Target, an XRE family transcriptional regulator from Bacillota: MLRLRQERQQRGLTQVKLSGMTGIASTDISAIENGWKRPYPGWKKRIAKALGVYGPKADQLFEEIR

Starting nanobody, numbered sequentially along the chain: QVQLQESGGGLVQAGGSLRLSCAASGSSVSESVSTWYRQAPGKQREWVATMMINGLTIYASSVEGRFTLSRDNAKNTVYLQMNSLKPEDTAVYYCNLRRGLDSYWGQGTQVTVSS

Backbone model:
């Protein structure tokens, strides 16, 4: 499971709300969070921006956590 | 060093209003995601509202229409205006700032709503 889920939930965002903020389908956000889909580089940027995560730490959103 | 100070809590009758403040130092509220949580005795901490960096606000369904977030960048402060308060809003309210992946918490302010 990716760190993205933790950071999204800590902000009170549903997958649907993040979908509306990023233009990425909520099913794709779910697949990304579960590790089933690798996000495109442009999607990584939009997700990080939506969460307020800047710079090289943004890649940490897409790392698996336990 | 980032520090957050909540204030504005107190005792109020049902139907009343309070405005909570979260004053920050060491980090800018305009560059942070600001979140309010609350915790009532014996309950889990509950998300209340979030202001994103661009100013977008989102609310828990239990408070939407009654609570309003705002911020004053000059005072480096986030506000939670709480109207039409109910006894079930009784809790300690906590301010959280997230800058990137870093998270900062205040010590909380008590809100008590009597019937």
């Amino acid at each position: 499971m990716l760190r993205l889920r933790q950071e999204r939930q800590q902000r009170g965002l549903t997958q649907v709300k993040l979908s509306g903020m990023t233009g990425i389908a909520s099913t794709d956000i779910s697949a990304i969070e579960n590790g089933w889909k690798r996000p495109y580089p442009g999607w990584k940027k939009r997700i990080a921006k939506a969460l307020g995560v800047y710079g090289p730490k943004a890649d940490q959103l897409f790392e698996e956590i336990r | 060093q980032v520090q957050l100070q909540e204030s504005g809590g107190g005792l109020v009758q049902a139907g009343g209003s309070l405005r909570l403040s979260c004053a920050a130092s060491g980090s800018s509220v305009s560059e942070s995601v600001s979140t309010w949580y609350r915790q009532a005795p014996g309950k889990q901490r509950e998300w209340v509202a979030t202001m994103m960096i661009n100013g977008l606000t989102i609310y828990a369904s239990s408070v939407e229409g009654r609570f309003t977030l705002s911020r004053d960048n000059a005072k480096n402060t986030v506000y939670l205006q709480m109207n039409s308060l109910k006894p079930e809003d009784t809790a300690v309210y906590y301010c959280n700032l997230r800058r990137g992946l870093d998270s900062y918490w205040g010590q909380g302010t008590q809100v008590t709503v009597s019937s």

All structures and effects came from computational prediction, and nothing was measured in the lab.

Variant 1 introduced Leu56Ile/Arg98Asn/Leu101Val into the nanobody. Leu56 in CDR2 had rested against target Met21. In CDR3, Arg98 had formed a salt bridge with target Glu7 and a hydrogen bond with Gln10, close to the like charge of Arg11, while Leu101 had nestled among target Arg3, Glu7, Val53, Lys57 and Gln60. The mutations were predicted to destabilize the complex greatly, so the starting sequence remained the working design. No reliable pose emerged to show which mattered.

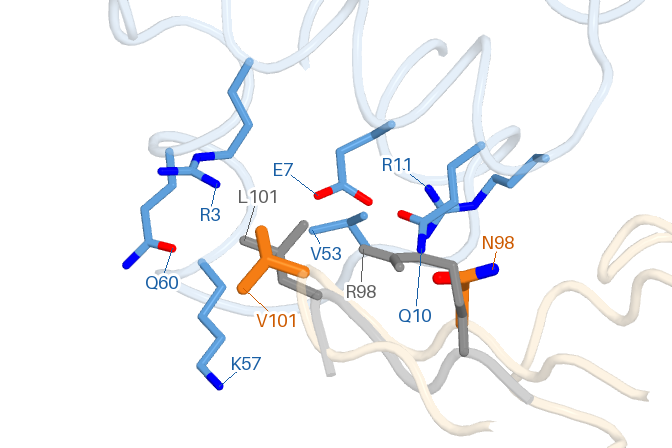
Leu101Val and Arg98Asn near target Arg3, Glu7, Gln10 and Val53, with old side chains gray, new ones orange and target residues blue. In every panel, a dashed line is a polar contact in that particular model; only those that persist from model to model count as bonds in the text.

Variant 2, Thr50Tyr/Ile53Leu, altered CDR2. Thr50 had lain against target Arg11 and hydrogen-bonded to its backbone, and Ile53 had touched target Gly52 and Tyr54. The pair came out far behind in the prediction and was dropped. Its placement was uncertain, but tyrosine may have been too large for the threonine site.

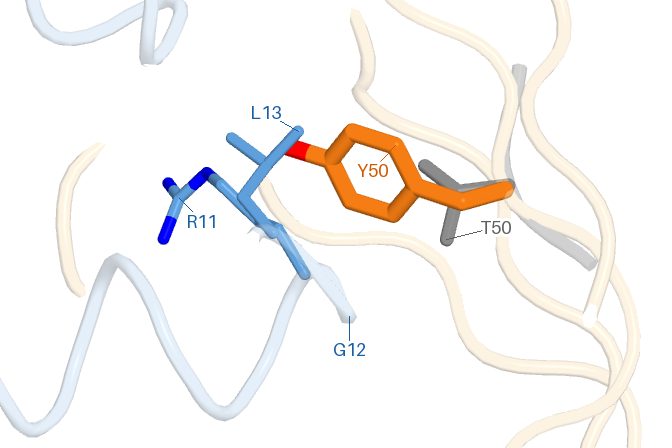
Thr50Tyr overlaid on the earlier pose, beside target Arg11, Gly12 and Leu13.

Variant 3, Val33Tyr/Arg98Glu, replaced a CDR1 valine touching target Arg11 and the arginine paired with target Glu7. It was far inferior by the score and gave no dependable pose. Glutamate facing Glu7 could have been repulsive, although that mutation was not tested alone.

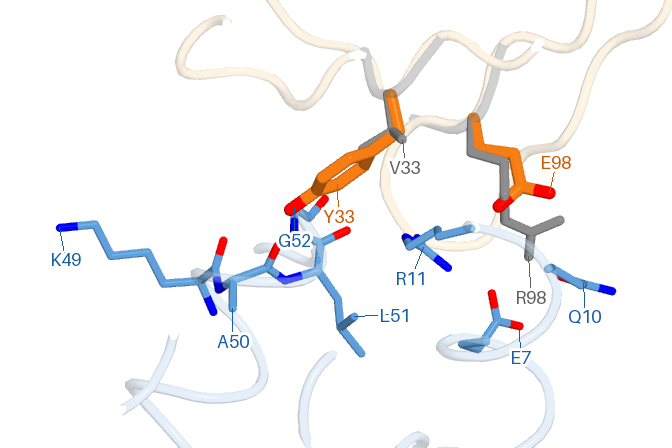
Val33Tyr and Arg98Glu overlaid on the earlier pose, near target Glu7, Gln10 and Arg11.

Variant 4, Arg98His/Gly100Val, changed the same arginine and a CDR3 glycine whose backbone had hydrogen-bonded to target Arg11 and to the backbone of target Gly52. It was predicted to bind more weakly and was set aside. The new contacts were too uncertain to explain the loss.

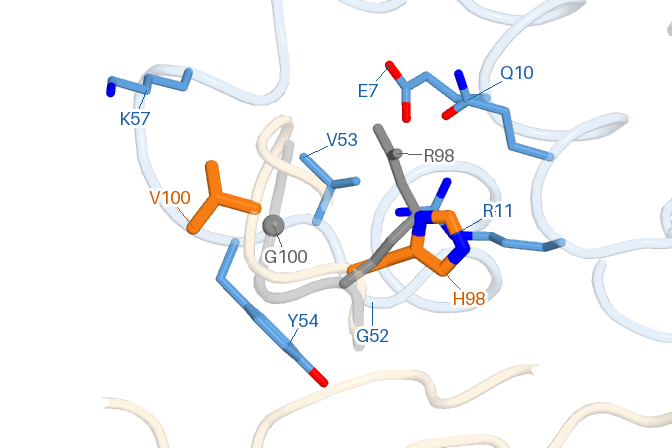
Gly100Val and Arg98His with target Glu7, Arg11, Gly52 and Tyr54.

In variant 5, Ile53Ser/Ile58Gln replaced two CDR2 isoleucines, the first lying against target Gly52 and Tyr54, the second against target Leu13. The prediction put it far behind the working design, without a clear binding geometry. Two polar substitutions probably sacrificed useful hydrophobic contact.

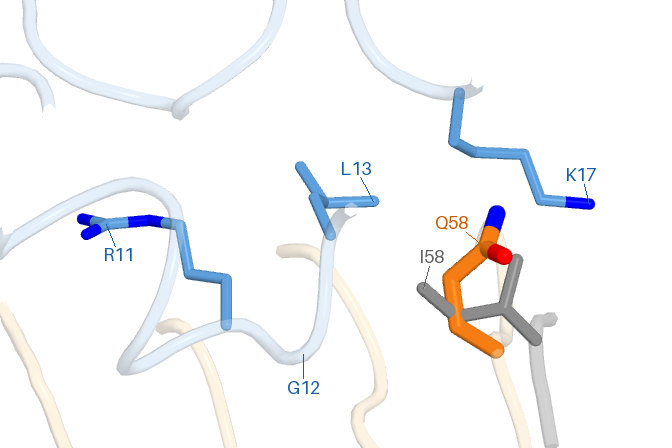
Ile58Gln beside target Leu13 and Lys17.

Variant 6 carried only Thr50Val, at the residue hydrogen-bonded to the backbone of target Arg11. This was predicted to destabilize the complex severely, and threonine stayed. No trustworthy pose was available, but valine has nearly the shape of threonine with a methyl in place of the hydroxyl, which pointed to the lost hydrogen bond as the cause.

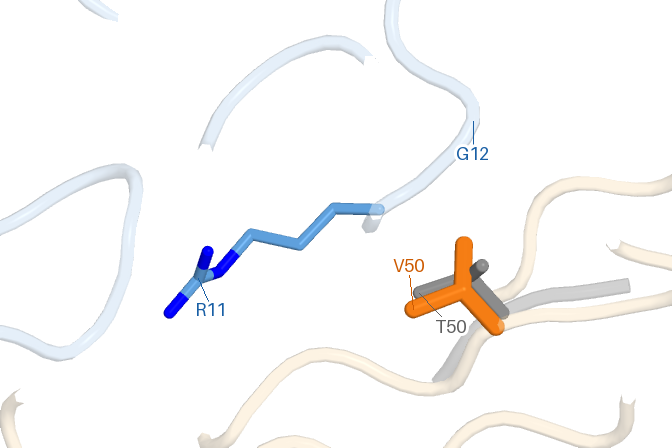
Thr50Val beside target Arg11 and Gly12.

Variant 7 combined Met52Val/Leu56Tyr/Arg98Thr. Met52 in CDR2 had contacted target Met21 and Leu51, Leu56 had shared that Met21, and Arg98 had engaged target Glu7 and Gln10. The combination was inferior by the score. Its binding mode was unresolved, leaving the cause open.

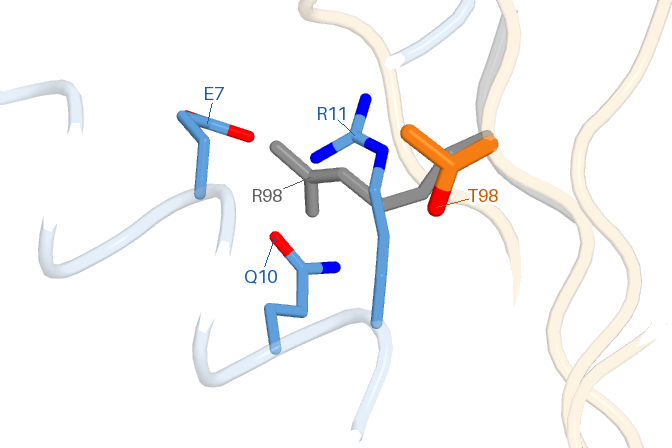
Arg98Thr with target Glu7, Gln10 and Arg11.

Variant 8, Thr50Asn/Arg98Asn/Leu101Phe, changed the polar partners of target Arg11, Glu7 and Gln10, along with the leucine lodged near target Val53. Much weaker binding was predicted, with no settled pose. Asparagine may have failed to reproduce the threonine hydrogen bond, or phenylalanine may have crowded the leucine site.

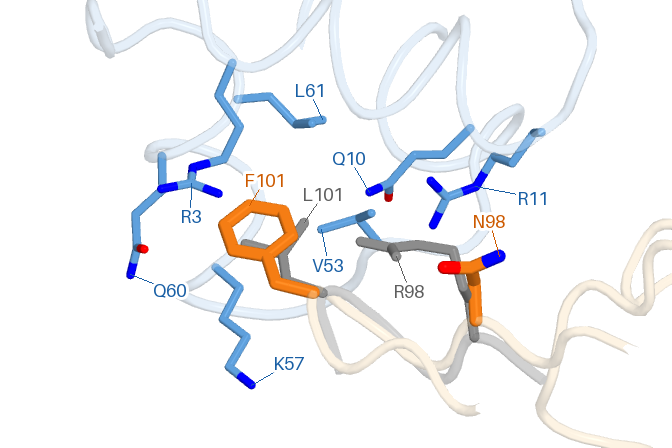
Leu101Phe and Arg98Asn with target Arg3, Gln10, Val53 and Gln60.

Variant 9 was Val33Lys/Leu101Ile. The valine had touched target Arg11, and the leucine had sat between the target helices bearing Glu7 and Gln60. It came out far behind and could not be placed reliably. A positive charge beside Arg11 and altered branching at position 101 were both plausible causes.

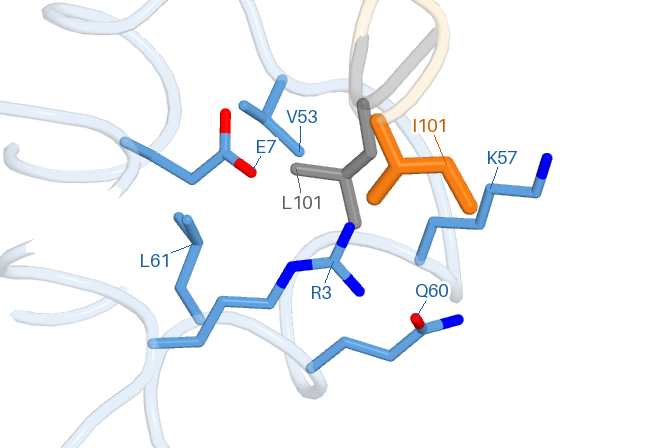
Leu101Ile overlaid on the earlier pose, among target Arg3, Glu7, Val53 and Gln60.

Variant 10, Ile53Val/Ile58Glu, shortened the side chain on target Gly52 and Tyr54 and put a charge in the one on target Leu13. By the score it was greatly inferior. Its contacts were undetermined, though a carboxylate would likely be a poor partner for leucine.

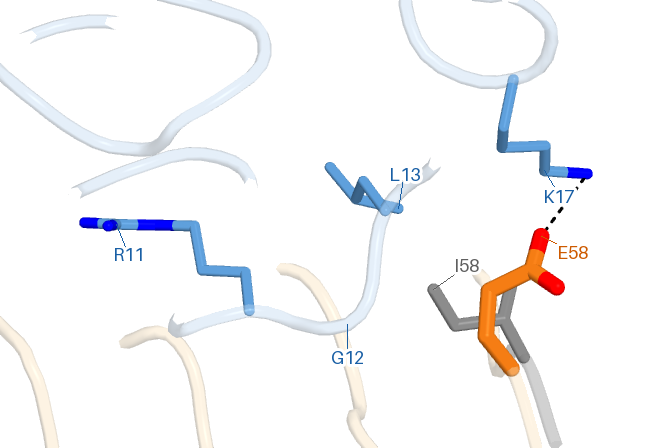
Ile58Glu beside target Leu13 and Lys17.

Variant 11, Val33Arg/Ile53Val/Arg98His, changed one residue in each CDR, whose target partners had included Arg11, Tyr54 and Glu7, respectively. The set was predicted to destabilize the complex strongly and yielded no credible pose. As with lysine, arginine at position 33 may have repelled target Arg11.

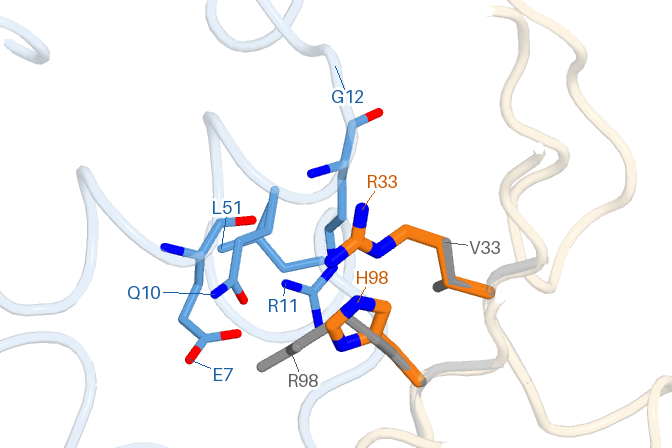
Val33Arg and Arg98His overlaid on the earlier pose, near target Glu7, Gln10 and Arg11.

Variant 12, Thr50Glu/Gly100Arg, put long, charged side chains at two positions that had hydrogen-bonded with target Arg11. It was predicted to bind far more weakly. The geometry was unreliable, but Thr50Val suggested that losing the threonine could have been enough.

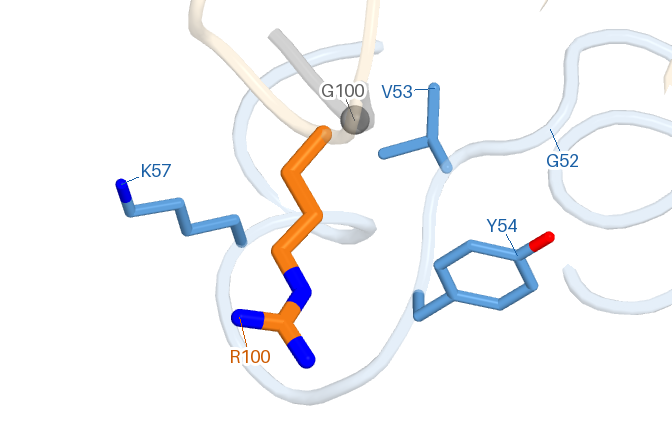
Gly100Arg overlaid on the earlier pose, near target Gly52, Val53, Tyr54 and Lys57.

Variant 13 was Met52Trp/Asp102Gln. Met52 had leaned on target Met21 and Leu51, whereas Asp102 in CDR3 had only grazed target Lys57. This pair fell far behind in the prediction and was discarded. Without a firm pose, crowding by tryptophan remained only a guess.

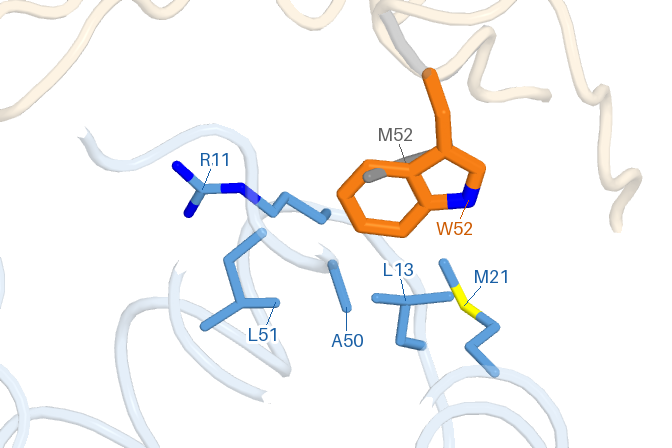
Met52Trp overlaid on the earlier pose, near target Arg11, Met21 and Leu51.

Variant 14, Thr50Tyr/Ile53Arg, replaced the threonine on target Arg11 and the isoleucine on target Gly52 and Tyr54. It was far inferior by the score to the working design, still the starting sequence. No contacts could be assigned, but the result matched the other variants lacking Thr50.

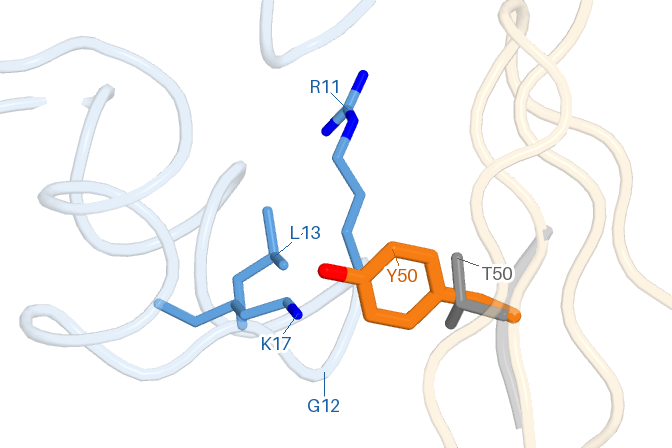
Thr50Tyr overlaid on the earlier pose, near target Arg11, Leu13 and Lys17.

Variant 15 carried only Gly100Asn, at the glycine whose backbone had bonded to target Arg11 and Gly52. The mutation was predicted to stabilize the complex greatly and entered the working design. In place of those bonds, Asn100 hydrogen-bonded to the backbone of target Tyr54 and lay against Val53, Tyr54 and Lys57. A compact polar side chain apparently filled space that glycine left empty while satisfying a target backbone group. Valine and arginine here had come with other mutations, so their own effects stayed unknown.

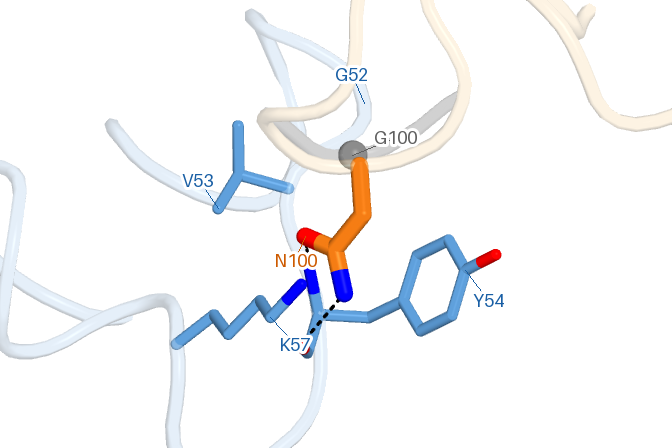
Gly100Asn with target Gly52, Val53, Tyr54 and Lys57.

Variant 16 added Ile58Val/Arg98Leu. Ile58 had touched target Leu13, and Arg98 had bonded to target Glu7 and Gln10 while lying near the positive charges of target Arg3 and Arg11. It came out ahead in the prediction, and both mutations were kept. Val58 contacted target Leu13 and Lys17, and Leu98 rested on target Gln10 and Arg11. Relief of charge repulsion or the new packing may have outweighed the lost salt bridge, but neither mutation was isolated.

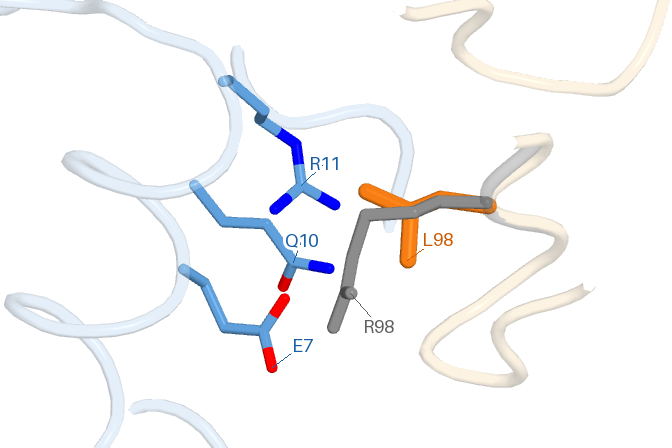
Arg98Leu with target Glu7, Gln10 and Arg11.

Variant 17 was Ser32Leu/Asn54Gly/Leu98Arg. Binder Ser32 in CDR1 and Asn54 in CDR2 had made no persistent target contact, while Leu98 had touched target Gln10 and Arg11. Predicted to bind more tightly, it became the working design. The restored Arg98 touched and hydrogen-bonded to target Gln10, still near Arg11 and without its former salt bridge. Leu32 and Gly54 did not consistently reach the target, so the contacts did not readily explain the gain; an effect on loop shape was possible.

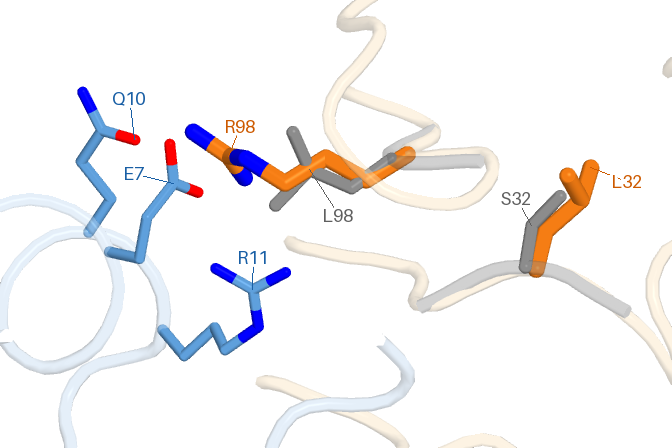
Leu98Arg and Ser32Leu, shown with target Glu7, Gln10 and Arg11.

The best design overall was variant 17, which carried Ser32Leu/Asn54Gly/Ile58Val/Gly100Asn relative to the start. It was far superior to the starting nanobody by the score, and its interface was modelled with confidence.

Final sequence: QVQLQESGGGLVQAGGSLRLSCAASGSSVSELVSTWYRQAPGKQREWVATMMIGGLTVYASSVEGRFTLSRDNAKNTVYLQMNSLKPEDTAVYYCNLRRNLDSYWGQGTQVTVSS

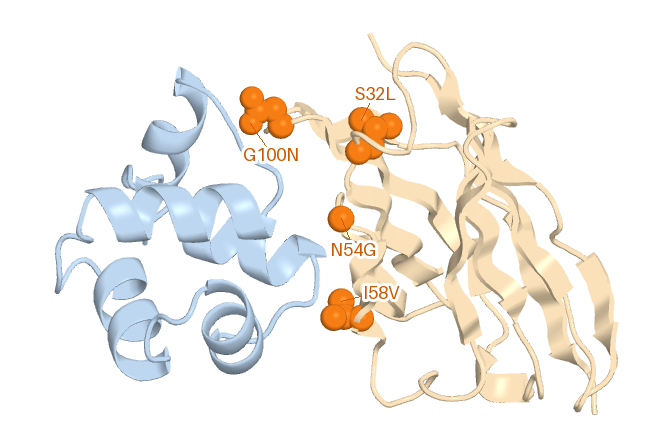
The whole final complex, with the target pale blue, the binder pale orange and side chains that differ from the start as orange spheres.

The predictions favored a binder that hydrogen-bonded to the target backbone in two regions. Framework Tyr37 and Trp47, together with Thr50, held the backbone of target Gln10 and Arg11, while Asn100 held that of target Tyr54. Single mutations gave the firmest evidence, supporting a small hydroxyl side chain at binder position 50 and asparagine over glycine at 100.

Around these, the favored design kept nonpolar side chains: Met52 on target Arg11, Ile53 on target Gly52, Leu56 on target Met21, Val58 on target Leu13 and Lys17, and Leu101 between the target helices. Asp102 formed a salt bridge with target Lys57. Position 98 held either arginine or leucine in improved designs, so a salt bridge to target Glu7 appeared dispensable. The predictions argued most clearly against replacing Thr50. More tentatively, because the mutations came in combinations, they disfavored large or positive residues at 33, polar ones at 53 and 58, and substitutes for Met52 or Leu101.